The target is an HTH luxR-type domain-containing protein from Oceanicoccus, and the sequence shown may be just one domain of it.

Target sequence: MTSIYEASAGLKVLPAAVIQQFQFTEAESVLCLGLVQGKSIDDVADENSQPREILRDQFHNLLVKTGTDNEAKLVTVVLSSAE

The binder is a 68-residue minibinder.

Starting sequence: DLEKLARALAKWNVSQGYSEDQTRDKIKAYVRRVFLEDNPGASEKEVRELLDRARAIVDEFLAELRAQ

The site on the target includes the helical residues Leu33, Leu35, Val36, Gln37, Glu71, Ala72, Val75, Thr76, Leu79 and Ala82, along with Lys12, Val13, Pro15, Gly38, Lys39, Ser40 and Glu83 in loops. The binder faces it with its first two helices.

Every structure and binding outcome here is a computer prediction, and none has been measured. Each candidate is compared with the parent sequence, meaning the best design so far, and all swaps are in the binder.

## Candidate 1: Ala8Gly

What does Ala8Gly do in the first helix?

Prediction: The ranking is essentially unchanged, and the parent sequence stays. The methyl group of Ala8 rests against target Leu79, which glycine only grazes. Binder Leu5 also loses target Thr76, while binder Gln16 picks up target Lys12. These small changes may offset one another.

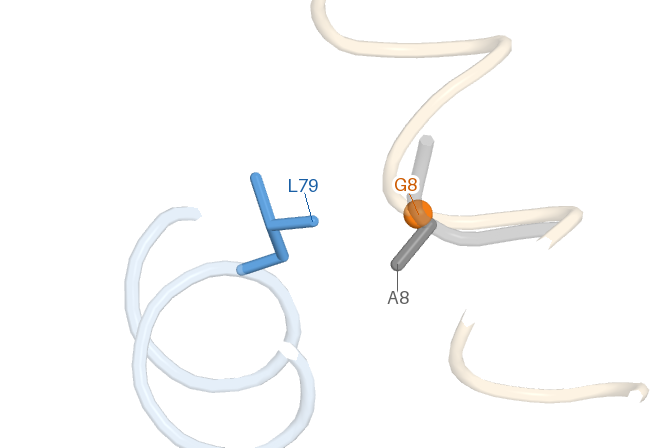
Ala8Gly beside target Leu79, with the old side chain in gray, the new one in orange and target residues in blue. These views use one predicted model apiece and draw its polar contacts as dashes; a bond that most other predictions lack is treated as absent in the text.

## Candidate 2: Lys11Arg

How does Lys11Arg, also in the first helix, compare?

Prediction: This is a predicted gain, and Arg11 enters the parent sequence. Lys11 hardly reaches target Glu83, whereas arginine lies against it and forms a salt bridge. Both residues are positive, so the advantage probably comes from arginine's longer reach and broad guanidinium group, which pairs well with a carboxylate.

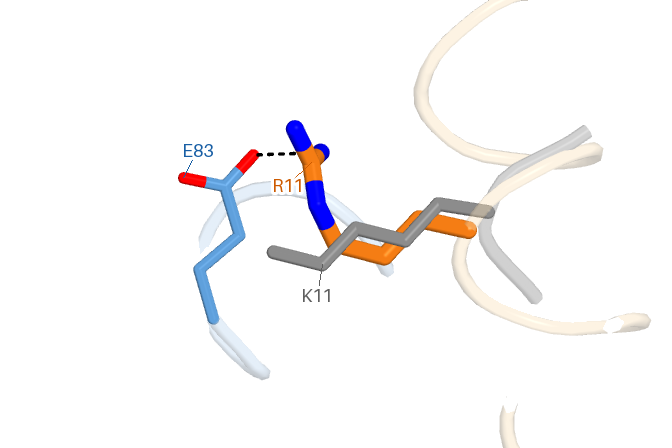
Lys11Arg beside target Glu83.

## Candidate 3: Lys4Val and Tyr18Asp

What follows from Lys4Val in the first helix together with Tyr18Asp in the loop after it?

Prediction: The candidate ranks lower, and neither swap is kept. Val4 makes fuller contact with target Thr76 than lysine does, and binder Val34 gains target Ala72. Position 18 has no lasting contact with the target in either form. However, binder Leu9 leaves target Val75, and binder Lys26 and Arg33 lose hydrogen bonds to the backbone of target Gln37 and Lys39, respectively. Those losses may outweigh the gains, though neither swap can be blamed individually.

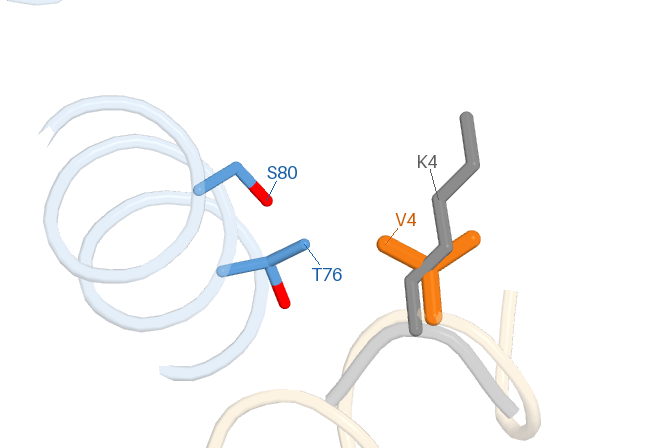
Lys4Val with target Thr76 and Ser80.

## Candidate 4: Arg33Met

What is the effect of Arg33Met in the second helix?

Prediction: The predicted effect is strongly negative, so Arg33 stays. Arginine forms a salt bridge with target Glu71, donates a hydrogen bond to the backbone of target Lys39 and lies against target Ser40. With methionine, the binder cannot be placed reliably on the target. Methionine is long and flexible but has neither the charge nor the donors, which suggests that this position depends on arginine's polar tip.

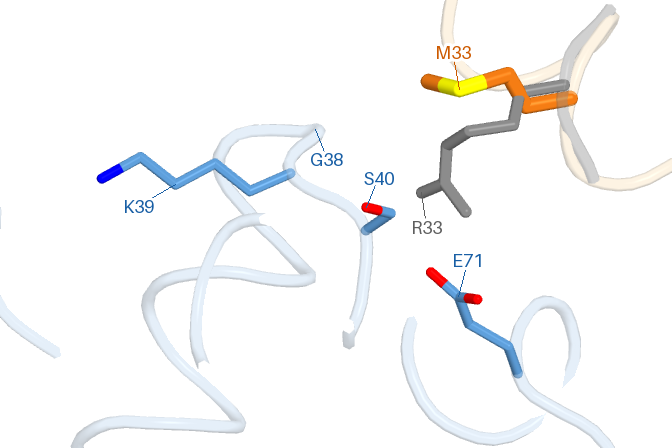
Arg33Met laid onto the earlier design's pose, with target Gly38, Lys39, Ser40 and Glu71.

## Candidate 5: Ser15Arg and Thr23Val

How do Ser15Arg in the first helix and Thr23Val in the second fare together?

Prediction: The pair ranks higher, and both swaps join the parent sequence. Ser15 has no persistent contact with the target, while Arg15 just reaches target Ala82 and Glu83. Neither threonine nor valine at position 23 engages the target. Binder Leu9 loses target Val75, and binder Lys26 loses its hydrogen bond to the backbone of target Gln37. Extra positive charge near Glu83 could help, but the contacts do not clearly explain the result or separate the two swaps.

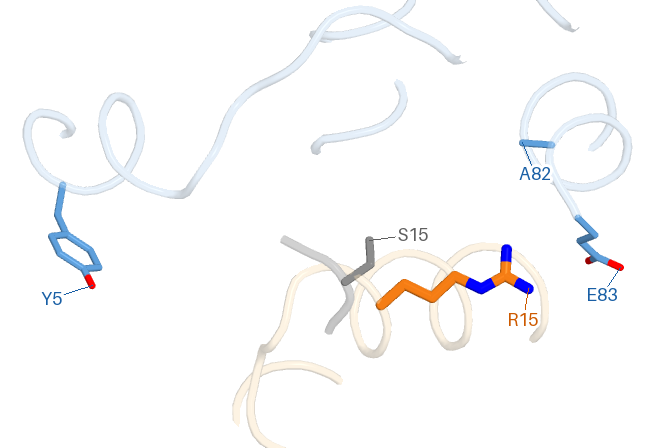
Ser15Arg with target Tyr5, Ala82 and Glu83.

## Candidate 6: Val34Pro

What happens with Val34Pro in the second helix?

Prediction: The result is a large predicted loss, and Val34 is retained. Valine only brushes target Glu71 and Ala72, yet the proline variant has no dependable binding arrangement. Proline lacks a backbone amide hydrogen and tends to bend a helix, so it may disturb the segment that carries binder Tyr30 and Arg33.

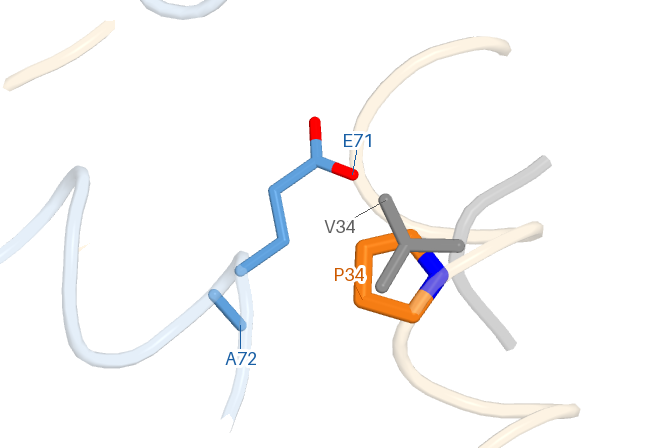
Val34Pro beside target Glu71 and Ala72.

## Candidate 7: Leu5Ala and Tyr18Glu

Where do Leu5Ala in the first helix and Tyr18Glu in the loop leave the design?

Prediction: It ranks far lower, and the parent sequence stands. Leu5 sits against target Val75, but Ala5 meets target Ala72 instead and makes a backbone hydrogen bond to target Thr76. Position 18 still has no stable contact. Binder Leu9 gains target Val36 and Val75, and binder Trp12 gains target Ala82, while binder Tyr30 loses its hydrogen bond to target Glu71. The shorter side chain may let the helix settle differently at the expense of that bond, although this pair cannot isolate the cause.

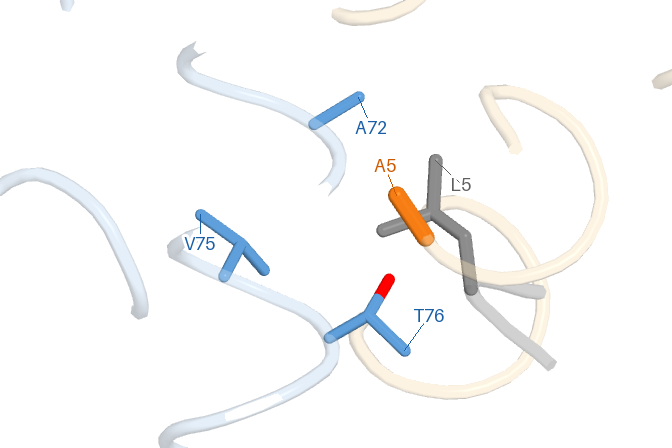
Leu5Ala with target Ala72, Val75 and Thr76.

## Candidate 8: Ser19Thr

What does Ser19Thr do in the loop between the first two helices?

Prediction: The predicted effect is neutral, and Ser19 stays. Neither residue makes a sustained contact with the target. Threonine keeps the hydroxyl and adds only a methyl group, a modest change that seems to matter little here.

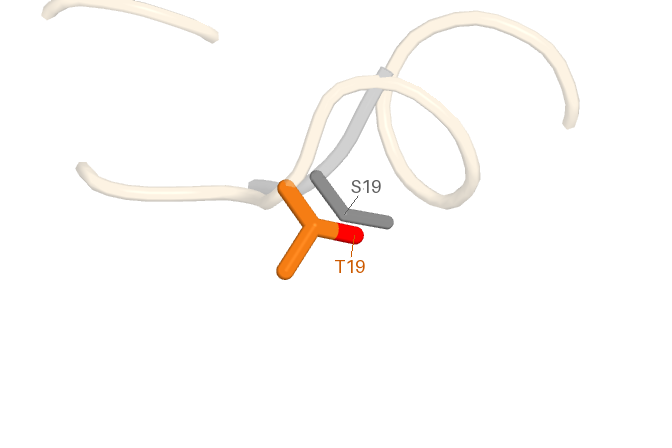
Ser19Thr, with no target residue close enough to be drawn.

## Candidate 9: Tyr30Arg and Glu37Gln

How does the second helix respond to Tyr30Arg with Glu37Gln?

Prediction: A large predicted loss rules out the pair. In the parent sequence, Tyr30 lies against target Gly38 and hydrogen-bonds to target Glu71, while binder Glu37 sits near that same negative residue. The swaps look electrostatically attractive, adding a positive charge and removing a repulsion, but no reliable complex emerges. Losing the aromatic ring is a plausible cause. The effect of Glu37Gln alone is unknown.

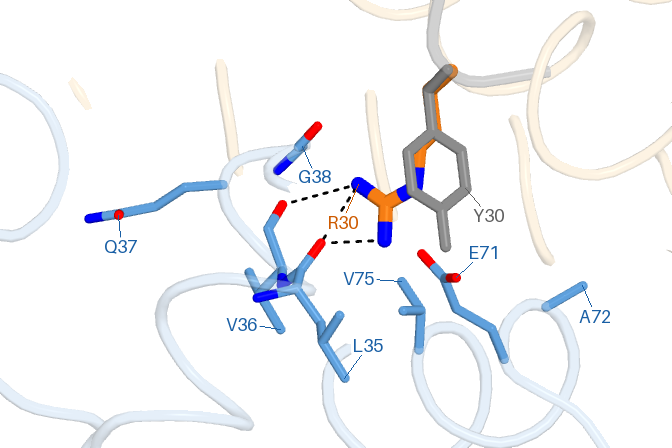
Tyr30Arg with target residues including Leu35, Gly38, Glu71 and Val75.

## Candidate 10: Lys4Leu and Tyr30Trp

What comes of combining Lys4Leu in the first helix with Tyr30Trp in the second?

Prediction: The predicted effect is positive, and both swaps are carried forward. Leu4, like lysine, only skims target Thr76. Trp30 keeps the contact with target Gly38 and spreads across target Glu71, Ala72 and Val75, trading tyrosine's hydrogen bond to Glu71 for one to the backbone of target Leu35. Binder Arg33 also gains a hydrogen bond to the backbone of Gly38. The indole offers both a wider nonpolar face and an NH donor, making it the likelier contributor, though it is not tested without Leu4.

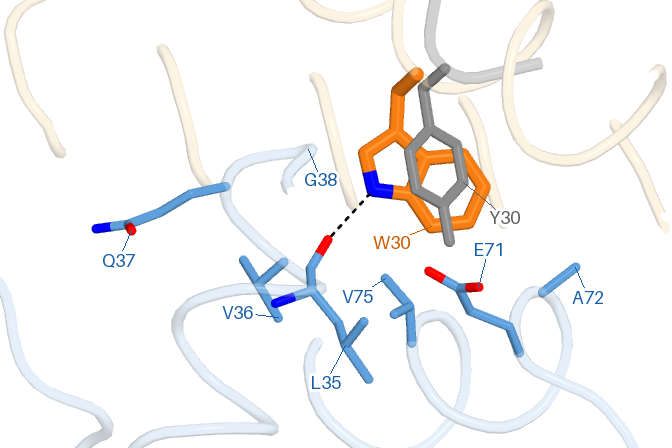
Tyr30Trp with target residues including Leu35, Gly38, Glu71, Ala72 and Val75.

## Candidate 11: Leu5Asn and Trp12Phe

What do Leu5Asn and Trp12Phe do to the first helix's interface?

Prediction: This candidate ranks lower and is set aside. Asn5 gives up target Val75 and hydrogen-bonds to target Thr76 and the backbone of target Ala72. Phe12 keeps tryptophan's contacts with target Val36 and Leu79 but exchanges target Pro15 for Leu33. Binder Leu9 gains target Val36 and Val75, and binder Asn13 bonds to the backbone of Val36.

On the second helix, Trp30 loses its hydrogen bond to target Leu35 and its contact with target Glu71, and Arg33 loses its bond to target Gly38. The new contacts apparently fail to compensate, with either swap possibly responsible.

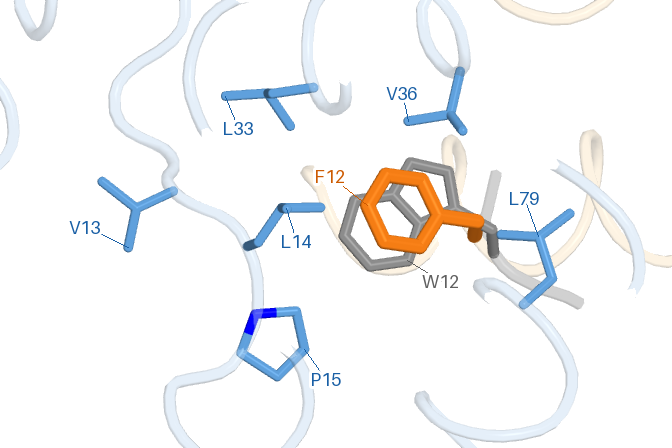
Trp12Phe with target residues including Pro15, Leu33, Val36 and Leu79.

## Candidate 12: Arg15Asn and Gln16Tyr

How do the neighboring swaps Arg15Asn and Gln16Tyr perform?

Prediction: They bring a large predicted loss, and neither is adopted. In the current parent sequence, Arg15 hydrogen-bonds to the backbone of target Glu83, and Gln16 rests against target Lys12. Asn15 merely grazes target Leu11, while Tyr16 meets target Leu11 and Gln37.

The binder shifts, bringing its Leu9 onto target Val36 and Val75 and its Trp12 onto target Leu14. Binder Trp30 loses target Glu71, and binder Arg33 loses its bond to target Gly38. The shorter reach at position 15, the added bulk at 16, or both could drive the movement.

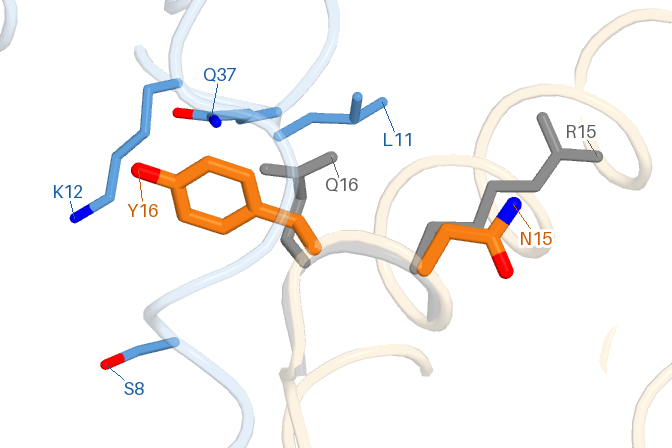
Gln16Tyr and Arg15Asn, with the old binder laid onto the new pose, beside target Ser8, Leu11, Lys12 and Gln37.

## Candidate 13: Leu5Ala and Ala8Gln

What is the outcome of Leu5Ala paired with Ala8Gln?

Prediction: The design ranks much lower, so the parent sequence is unchanged. Ala5 again meets target Ala72 in place of Val75. Gln8 keeps the contact with target Leu79 and adds hydrogen bonds to target Thr76 and Ser80. As the binder shifts, its Leu9 and Asn13 engage target Val36, and its Trp12 reaches target Ala82. But binder Trp30 loses its hold on target Leu35 and Glu71, and binder Arg33 its bond to target Gly38. Gains along the first helix again seem to come at the second helix's expense.

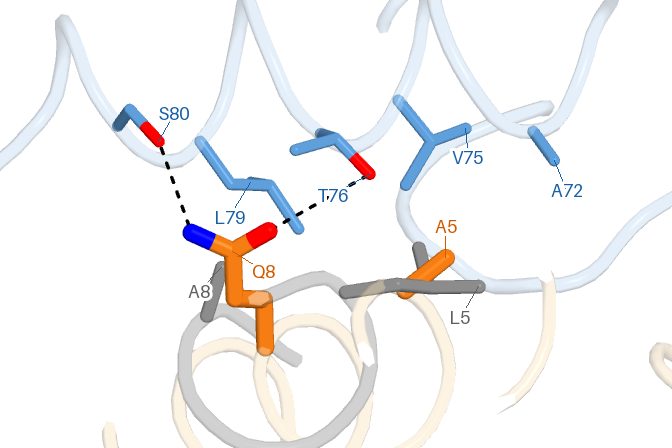
Ala8Gln and Leu5Ala with target Ala72, Val75, Thr76, Leu79 and Ser80.

## Candidate 14: Trp30Lys

What does Trp30Lys do by itself?

Prediction: The predicted effect is sharply negative, and Trp30 remains. Tryptophan bonds to the backbone of target Leu35 and covers target Gly38, Glu71, Ala72 and Val75. With lysine, the binder's placement becomes uncertain. Lysine could in principle pair with Glu71, but its thin, flexible chain probably cannot replace a broad ring. This fits the earlier result with Arg30.

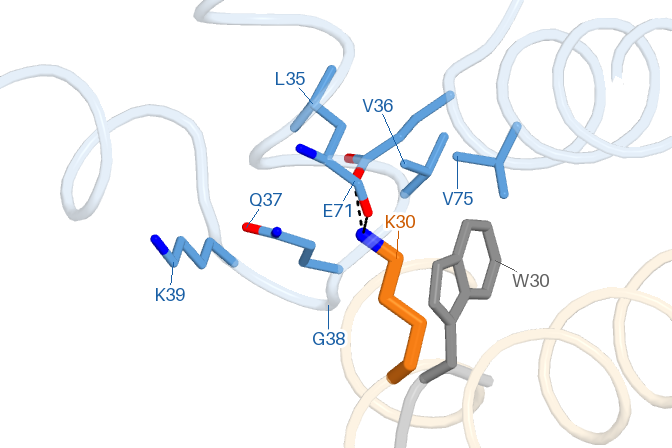
Trp30Lys with target residues including Leu35, Gly38, Glu71 and Val75.

## Candidate 15: Leu5Ala

How does Leu5Ala fare with no accompanying swap?

Prediction: It gives a large predicted loss, and Leu5 stays. Position 5 moves from target Val75 to Ala72 as the binder shifts. Binder Leu2 also reaches Ala72, and binder Leu9 meets target Val36 and Val75. Once more, binder Trp30 loses target Leu35 and Glu71, and binder Arg33 loses its bond to target Gly38.

Leucine thus appears to act as a hydrophobic spacer that helps position both helices. Its removal could be enough to account for the earlier pairs containing Leu5Ala.

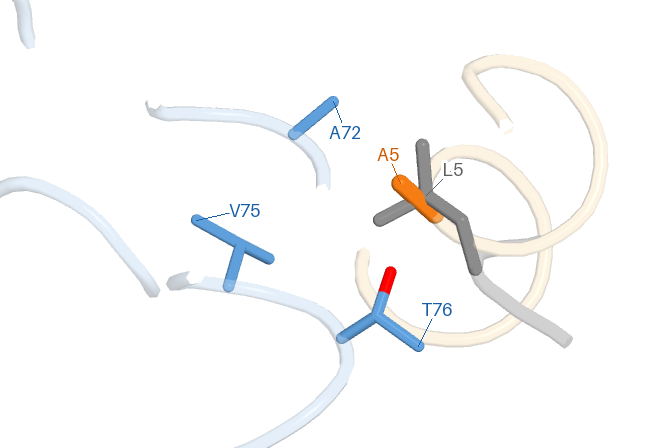
Leu5Ala with target Ala72, Val75 and Thr76.

## Candidate 16: Trp12Tyr and Trp30Lys

What happens when Trp12Tyr accompanies Trp30Lys?

Prediction: The candidate ranks far lower, and both tryptophans are kept. In the parent sequence, Trp12 covers target Pro15, Val36 and Leu79, while Trp30 spans the patch around target Gly38 and Val75. The variant yields no trustworthy arrangement from which to read new contacts. Since Trp30Lys alone behaves this way, little can be concluded about Tyr12 except that it does not rescue the design.

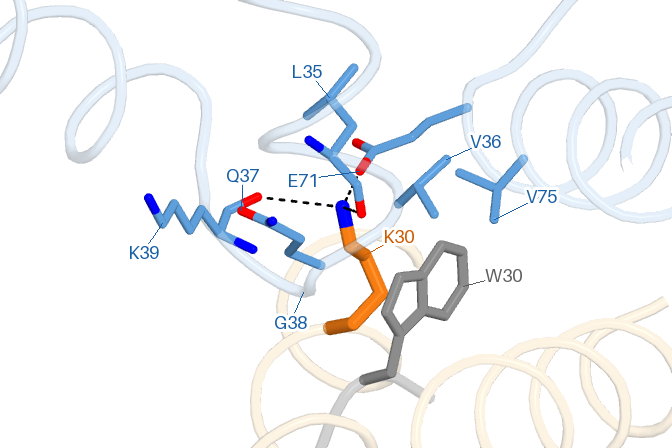
Trp30Lys with target residues including Leu35, Gly38, Glu71 and Val75.

## Candidate 17: Leu5Arg

What is the effect of Leu5Arg?

Prediction: The predicted loss is large, and the parent sequence keeps Leu5. Leucine rests on target Val75, whereas the arginine variant cannot be positioned with confidence. A charged tip is probably a poor match for this nonpolar spot. Taken with the alanine and asparagine variants, this suggests that position 5 needs both bulk and hydrophobic character.

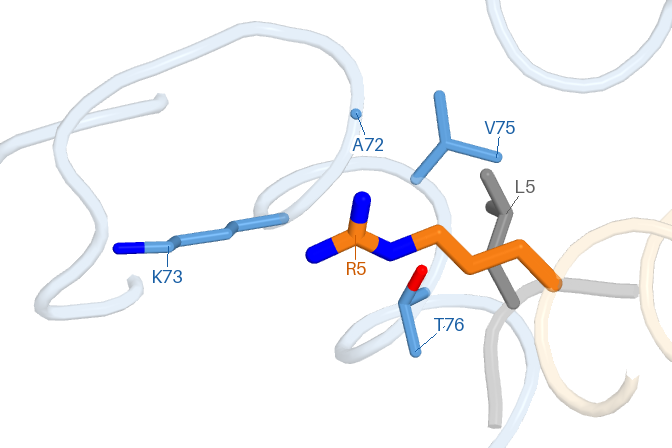
Leu5Arg with target Ala72, Lys73, Val75 and Thr76.

## The best design

The best design is candidate 10, which carries Lys4Leu, Lys11Arg, Ser15Arg, Thr23Val and Tyr30Trp. It ranks far higher than the starting sequence, and its interface is predicted with confidence.

Final sequence: DLELLARALARWNVRQGYSEDQVRDKIKAWVRRVFLEDNPGASEKEVRELLDRARAIVDEFLAELRAQ

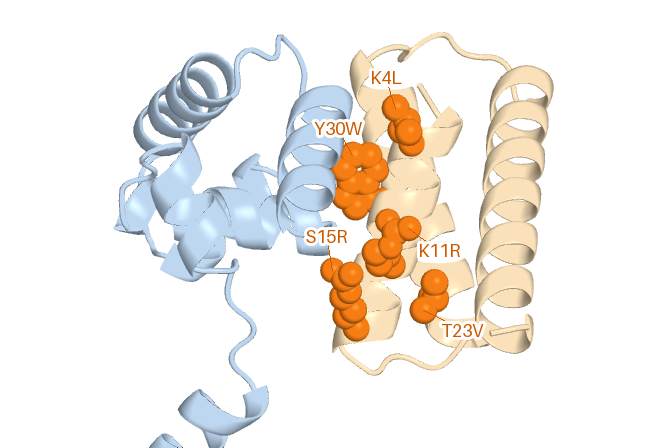
The whole final complex, with the target in pale blue, the binder in pale orange and the side chains that differ from the start as orange spheres.

## What this target wants from a binder

The predictions favor a hydrophobic face on the binder's first helix. Leu5 sits on target Val75, Ala8 and Leu9 meet target Leu79, and Trp12 covers target Pro15, Val36 and Leu79. Position 5 has the clearest need for a bulky nonpolar side chain, while position 8 tolerates glycine. Trp12 is changed only alongside other swaps, so its requirements are less certain.

On the second helix, they favor a large aromatic ring with a hydrogen-bond donor at position 30, where tryptophan reaches the backbone of target Leu35. Position 33 calls for arginine, which pairs with target Glu71 and bonds to the backbone of target Gly38 and Lys39. Binder Glu37 remains near the like charge of Glu71, and whether neutralizing it helps is unresolved.

Near target Glu83, arginine is favored at binder position 11, although its salt bridge is not among the final design's contacts. Arg15 bonds to that residue's backbone, but its benefit, like those of Leu4 and Val23, is never isolated.

The predictions argue against a small or charged residue at position 5, a flexible positive chain in place of the ring at 30, loss of the polar tip at 33, and proline at 34. They also disfavor changes that add contacts along the first helix while loosening those of Trp30 and Arg33.